# A nanobody against an actinomycete acyl carrier protein

How does a binder hold on to a surface where oily side chains sit beside negative charges? Nonpolar groups gain from being hidden from water, whereas carboxylates are costly to bury without a partner. That is the problem posed by the largely helical site on this target, an acyl carrier protein from Actinomycetes.

Target sequence: MDTSQEAIARWCQEYVAELLEVPASSLGLDTDFDKLGIDSALAVSLLMEVEERYDVDLSPETLFENPNLNAVAAYLHEQLRQRVAP

Starting nanobody: QVQLVETGGGLVQPGGSLRLSCTASGFIVRDAIMYWVRQAPGKGLEWLSGIVGEEAKTSYARSVKGRFTISRDNAKNTLYLQMNSLQPDDTAVYFCVKVDLFLASGSIPYYWGQGTQVTVSS

Structure prediction before any mutation:
Amino acid sequence: MDTSQEAIARWCQEYVAELLEVPASSLGLDTDFDKLGIDSALAVSLLMEVEERYDVDLSPETLFENPNLNAVAAYLHEQLRQRVAP
Amino acid sequence: QVQLVETGGGLVQPGGSLRLSCTASGFIVRDAIMYWVRQAPGKGLEWLSGIVGEEAKTSYARSVKGRFTISRDNAKNTLYLQMNSLQPDDTAVYFCVKVDLFLASGSIPYYWGQGTQVTVSS
Repeated sequence: MDTSQEAIARWCQEYVAELLEVPASSLGLDTDFDKLGIDSALAVSLLMEVEERYDVDLSPETLFENPNLNAVAAYLHEQLRQRVAP
Repeated sequence: QVQLVETGGGLVQPGGSLRLSCTASGFIVRDAIMYWVRQAPGKGLEWLSGIVGEEAKTSYARSVKGRFTISRDNAKNTLYLQMNSLQPDDTAVYFCVKVDLFLASGSIPYYWGQGTQVTVSS
């Protein structure tokens, strides 16, 4: 599993794009979630998928501190780096 | 207006099972973000599981995955937590929680029930 920030951001982008039924490239990675047309249920669904895929614990507050796909990916990358390296 | 009432807690032997219920009013559980959270004596809050939206996307904390199952009955507007293989470490007050997420304003109101005590002891 590629846990680079870029890989995480692309995976999240593709997940959101599938649910919104839009091309992944139409979702700017630095565009705030509220501007992407993401409602609260979809945003939390993204967090839950990320938690499952990467085996991390996240909270909804993560979305405010990290309000776009790149920010979430950067946060996850840092969490995974700390947890994978005993 | 939002009200959450947990029931189903009690004393159970190690290895036992309980099903918690949370009856909701003031909103539609099917459309909501709903969590179960617990607080063991002298400990902080621990998120356990969530169920989200009409698709019923579910997620579980690693500590309970495989033992606990979140579900809901939309006709009764009720959330459930089925807890199996209970151990003394599961002793806690269990809370039903509704979460609103307002992305534009950065607000996450949490609505809590009163909690129901679960005690796992021989």

All structures and binding effects described here are computed, and none is measured. Residues are numbered sequentially along each chain, without an antibody numbering scheme. Each mutant is made from, and compared with, the current lead, which is at first the starting nanobody.

## The CDR3 and CDR2 loops

What is your call on F102D in CDR3: keep, cut, or indifferent?

Prediction: Indifferent; computed binding is flat. The phenylalanine has no lasting contact with the target, and the aspartate only grazes target S40 and F64. This side chain seems to contribute little, and the current lead retains F102.

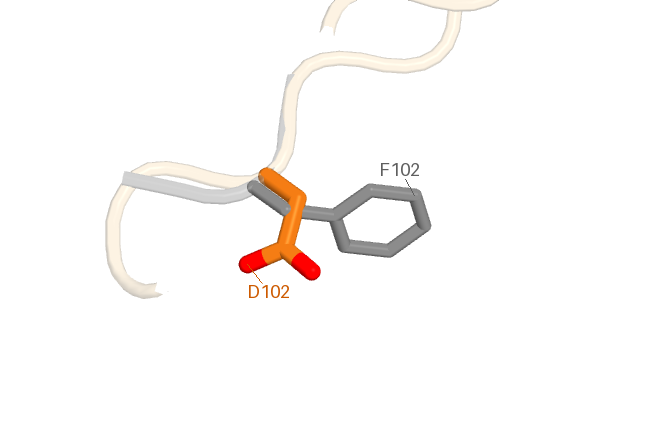
F102D, with no target residue near enough to draw; close-ups show the old side chain in gray, the new one in orange and target residues in blue. Here and below, any dashes link polar atoms that lie close in one sampled model; a bond that most other predictions lack is treated as absent in the text.

What is L103E in CDR3 likely to do to binding?

Prediction: Likely diminish it. The leucine rests against target L63, while the glutamate mutant cannot be placed reliably on the target. Bringing a charge to a nonpolar contact probably costs hydration and returns little. L103 stays.

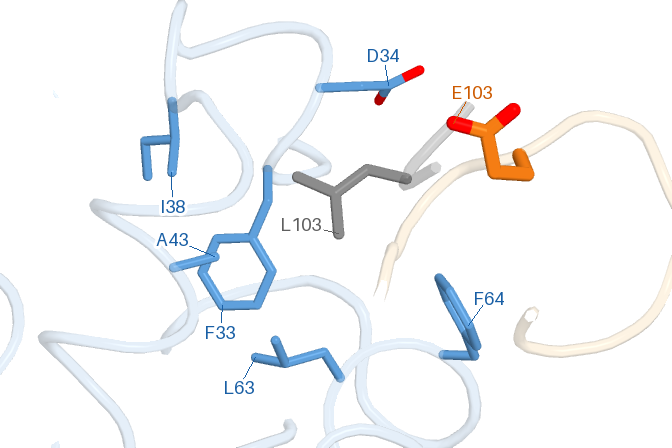
L103E laid onto the current lead's pose, with target F33, D34, I38, A43, L63 and F64.

Could E55G in CDR2 cost the binder some of its grip on the target?

Prediction: No, the modelled grip stays as before. Neither glutamate nor glycine makes a steady contact here. Removing a negative charge near an acidic target sounds helpful, but it brings no evident gain, and the change is not carried forward.

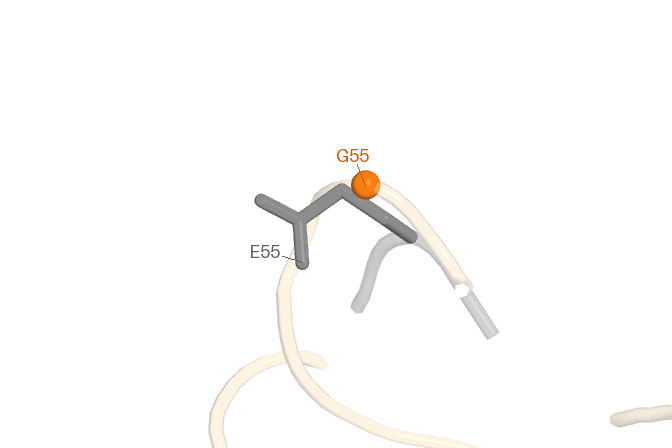
E55G, with no target residue close enough to show.

Keep, cut, or indifferent: where does V99T in CDR3 fall?

Prediction: Cut; predicted binding worsens. The valine has no consistent target partner, and the mutant has no dependable pose, so contacts do not explain the loss. Threonine is similar in shape but adds a hydroxyl, which might disturb packing at the base of the loop.

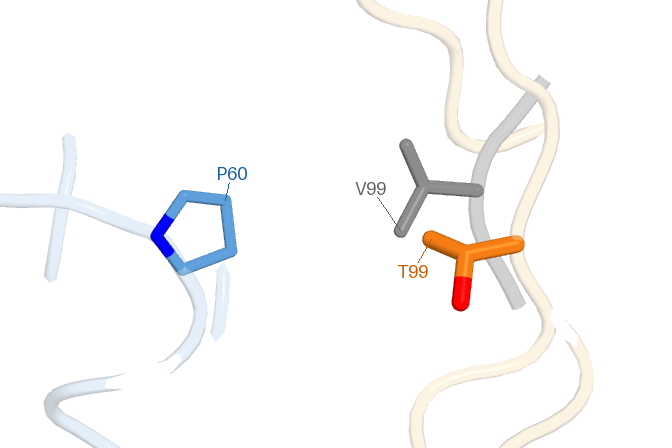
V99T, shown with target P60.

What is K57R in CDR2 likely to do to binding?

Prediction: Likely weaken it. The lysine lies along target S45, M48 and E49 and forms salt bridges with target E49 and E52. With arginine, the binder's placement becomes uncertain. Since the positive charge is preserved, the site may depend on lysine's slim chain and compact tip. K57 stays.

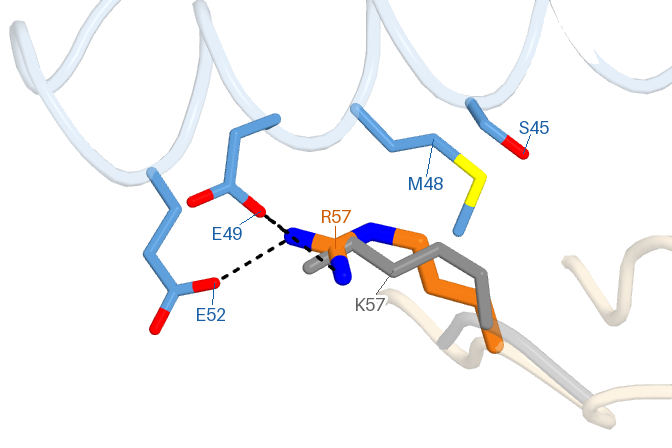
K57R, shown with target S45, M48, E49 and E52.

Could A104N in CDR3 loosen the binder's hold?

Prediction: No, the expected hold is about the same. Alanine and asparagine both merely brush target D34. The amide apparently finds no useful hydrogen bond, and the current lead keeps A104.

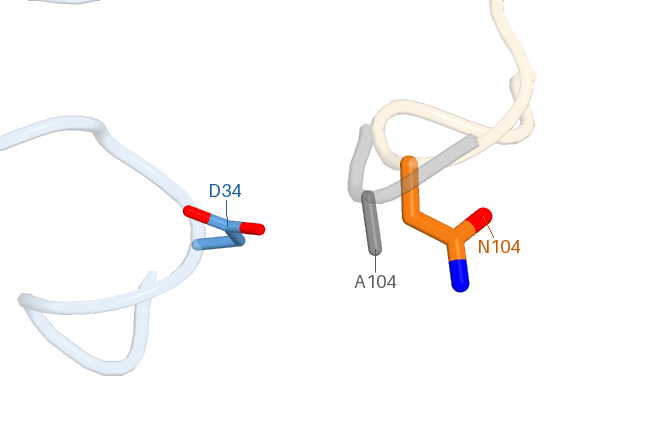
A104N beside target D34.

## The ends of CDR3 and the edge of CDR1

Give me a call on V99W in CDR3: keep, cut, or indifferent?

Prediction: Cut; modelled binding worsens. Valine makes no steady target contact, and the tryptophan mutant yields no trustworthy complex. With both a polar and a bulky replacement faring worse, one inference is that a small nonpolar residue here supports the loop's shape.

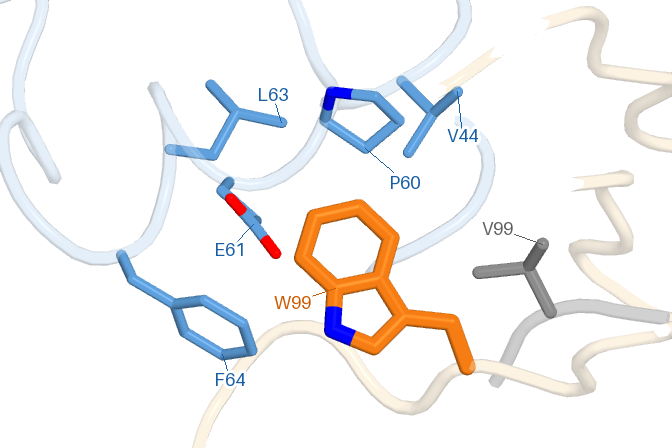
V99W, shown with target V44, P60, E61, L63 and F64.

How is Y35W in CDR1 likely to affect binding?

Prediction: It is likely to diminish it. The tyrosine lightly touches target V44, M48 and P60, and the mutant has no well-defined binding position. Those neighbours are nonpolar, but there may be too little room among them for tryptophan's double ring. Y35 stays.

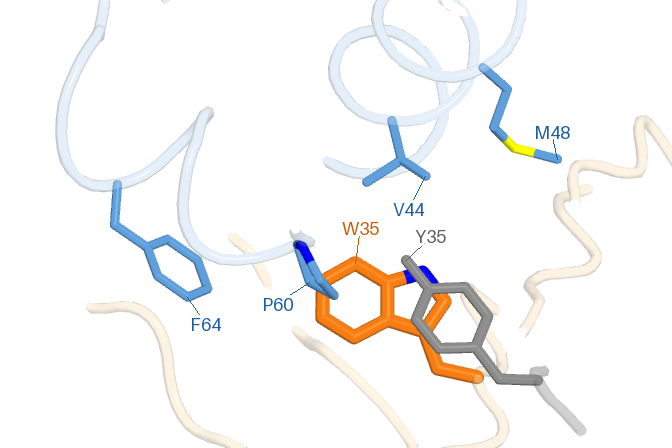
Y35W, shown with target V44, M48, P60 and F64.

Could Y110D in CDR3 cost the binder some grip?

Prediction: Yes, the computed grip loosens. The tyrosine skims target P60 and E61, whereas the aspartate mutant cannot be positioned with confidence. Losing the ring could be responsible, as could bringing a negative charge near target E61. The change is dropped.

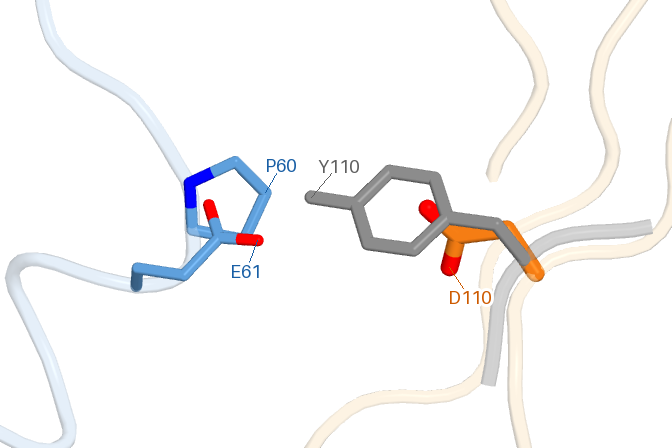
Y110D laid onto the current lead's pose, with target P60 and E61.

What is your call on Y110N: keep, cut, or indifferent?

Prediction: Cut; binding is predicted to worsen. The light contacts with target P60 and E61 again give way to an uncertain pose. Asparagine is neutral, so charge repulsion cannot account for both results, and the missing aromatic ring is the more plausible common cause.

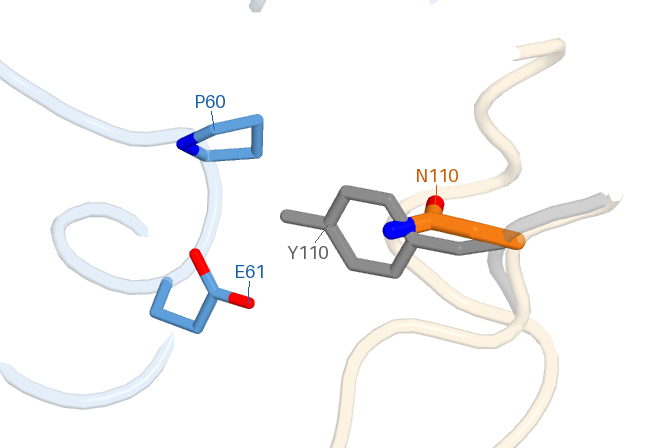
Y110N laid onto the current lead's pose, with target P60 and E61.

## The middle of CDR3 and the CDR2 face

What is F102L in CDR3 likely to do to binding?

Prediction: Likely nothing. Leucine just reaches target F64, where phenylalanine has no steady contact. Aromatic, acidic and aliphatic side chains all fare alike here, which suggests a tolerant position. F102 remains.

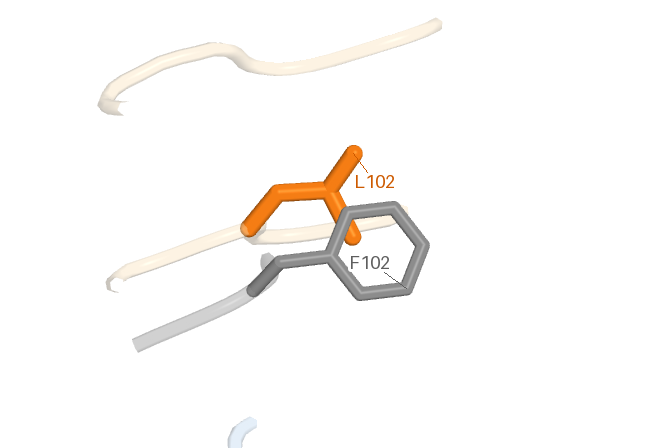
F102L, with no target residue near enough to draw.

Could S59M in CDR2 weaken the binder's grip?

Prediction: Yes, the modelled grip loosens. Serine sits against target M48, and the methionine mutant finds no reliable pose. Pairing two methionines looks reasonable, but a longer nonpolar chain may have nowhere suitable to settle among the nearby target acids. The change is discarded.

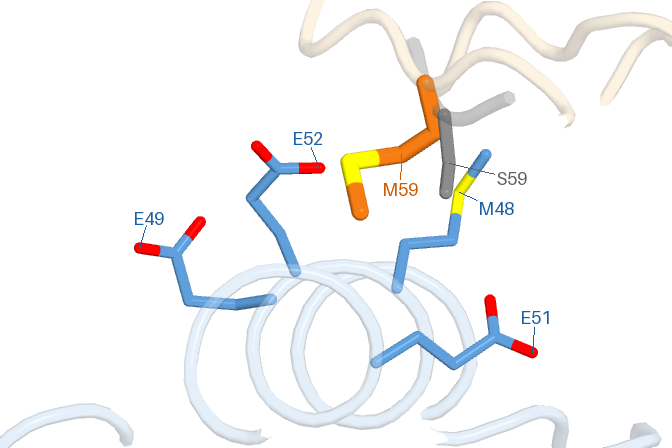
S59M, shown with target M48, E49, E51 and E52.

Keep, cut, or indifferent: how would you judge S59R?

Prediction: Indifferent; expected binding is flat. Arginine gives up serine's contact with target M48, lies against target E51, forms salt bridges with target E51 and D57, and hydrogen-bonds to the backbone of target V56. The binder's framework residue R62 also gains a salt bridge with target D57.

Exposed ion pairs compete with water, and fixing a long side chain costs flexibility, so the new contacts may only offset what is lost. The current lead keeps S59.

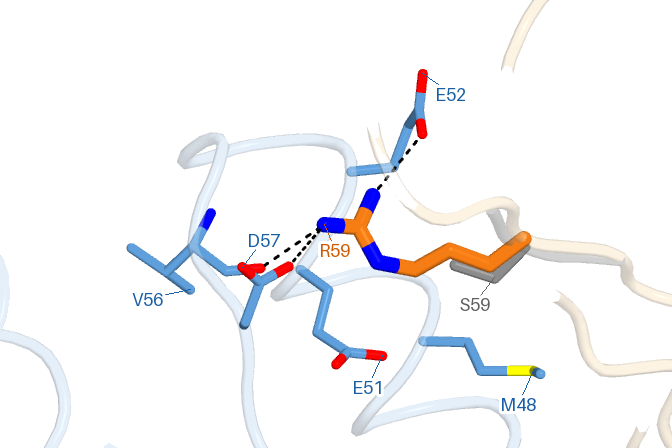
S59R, shown with target M48, E51, E52, V56 and D57.

What is E55H in CDR2 likely to do to binding?

Prediction: Likely enhance it, and by a large margin. Where glutamate has no steady partner, histidine settles against target L19. Binder R62 also adds a salt bridge with target D57.

Glycine at this position removes the charge without benefit, and the same R62 bridge appears with S59R without a net gain. The likeliest explanation is therefore the histidine ring covering the target's leucine. This mutant becomes the current lead.

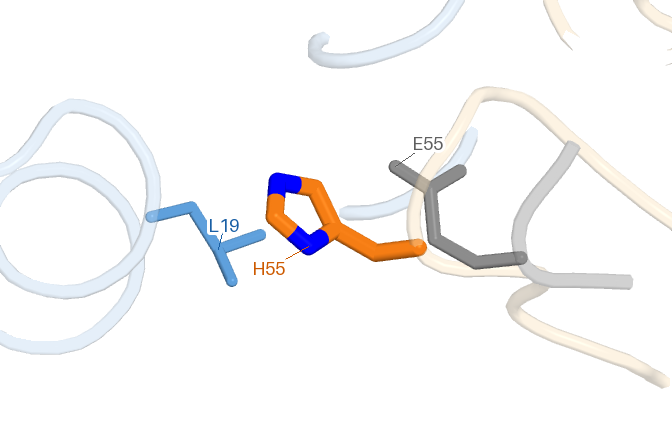
E55H beside target L19.

## The later stretch of CDR3

Could G106R in CDR3 cost the binder some of its grip on the target?

Prediction: No, the computed grip tightens. Glycine makes only glancing contact with target F64. Arginine packs against that residue, hydrogen-bonds to its backbone and forms a salt bridge with target E65. A long chain ending in a positive hydrogen-bond donor seems well suited to a spot where an aromatic residue adjoins an acid. G106R joins E55H in the current lead.

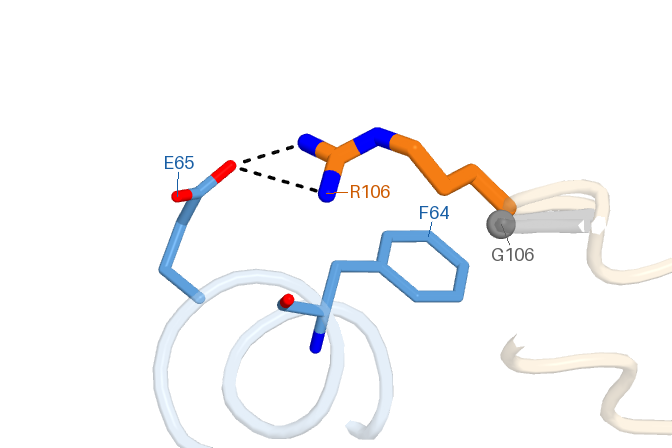
G106R, shown with target F64 and E65.

Give me a call on P109F in CDR3: keep, cut, or indifferent?

Prediction: Keep; predicted binding improves. Neither proline nor phenylalanine holds a contact with the target, but other parts of the loop shift. Binder L101 gains a backbone hydrogen bond to target S40 and packing against target P60, while binder L103 loses a contact with target F64.

Proline restricts the backbone, so replacing it may let CDR3 seat differently, although the new ring could also support the loop from within. P109F is carried forward with E55H and G106R.

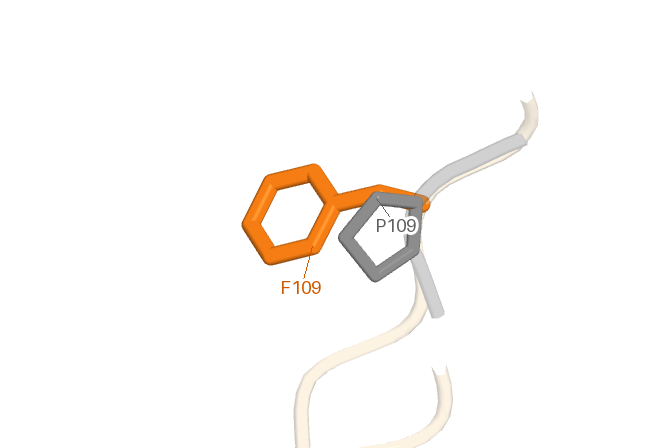
P109F, with no target residue close enough to show.

## The interface rim in CDR2 and CDR3

What is H55G in CDR2 likely to do to binding?

Prediction: Likely diminish it. Histidine's packing against target L19 disappears, and glycine offers no steady contact in its place. This supports the inference that the ring itself matters, beyond the absence of glutamate. H55 stays.

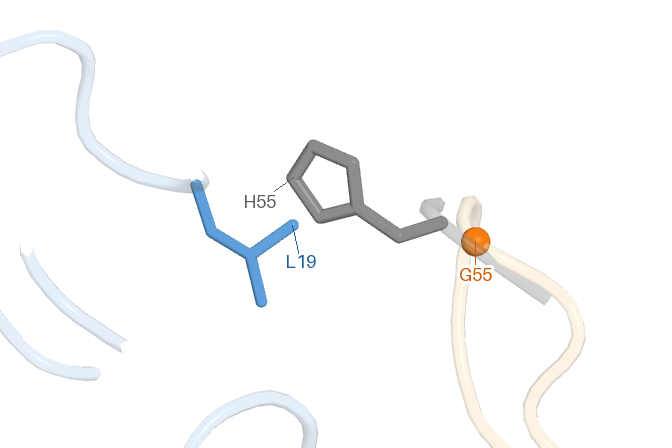
H55G beside target L19.

Could Y110F in CDR3 cost the binder some of its hold?

Prediction: No, the modelled hold stays as before. Both side chains graze target E61. Set against the aspartate and asparagine mutants, this suggests that the ring matters and the hydroxyl is dispensable. The current lead retains Y110.

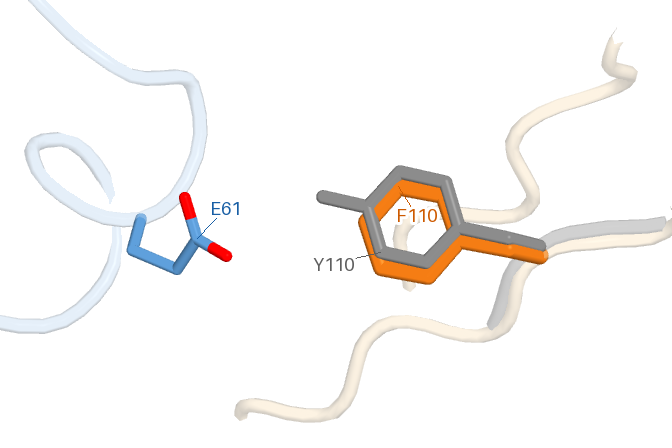
Y110F beside target E61.

## The whole interface

The best design overall carries E55H, G106R and P109F. It is predicted to bind far better than the starting nanobody, and its interface is modelled with confidence.

Final sequence: QVQLVETGGGLVQPGGSLRLSCTASGFIVRDAIMYWVRQAPGKGLEWLSGIVGEHAKTSYARSVKGRFTISRDNAKNTLYLQMNSLQPDDTAVYFCVKVDLFLASRSIFYYWGQGTQVTVSS

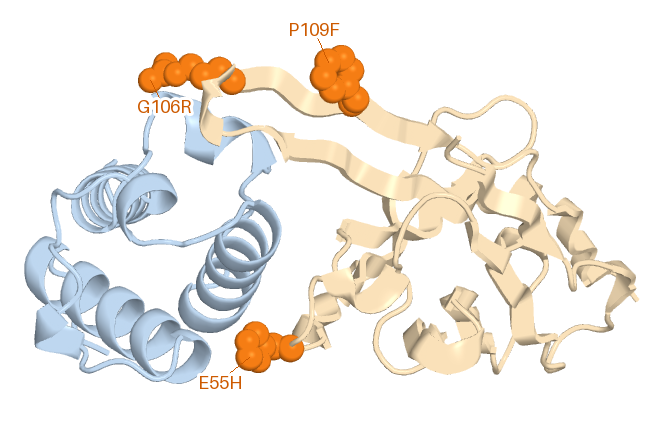
The final complex, with the target in pale blue, the binder in pale orange and the side chains changed by E55H, G106R and P109F as orange spheres.

The predictions favor a binder that covers the target's nonpolar helical surface with aliphatic side chains. Binder I33 and V52 meet target A41 and V44, with V52 and the small S59 also covering target M48. In CDR3, L101 meets target S40, P60 and F64, L103 meets target L63, and I108 meets target E61 and F64.

Around that core, they favor positive side chains that reach particular acids: binder K57 for target E49 and E52, binder R62 for target D55 and D57, and binder R106 for target E65. They also favor histidine at binder position 55, against target L19. Several binder positions with little direct contact appear to matter too, with valine preferred at 99, phenylalanine at 109 and an aromatic ring at 110.

The binder changes to avoid, on these predictions, are glutamate at 103, arginine at 57, methionine at 59, tryptophan at 35, threonine or tryptophan at 99, and loss of the ring at 55 or 110. Positions 102 and 104 tolerate the changes tried, but show no computed gain from them.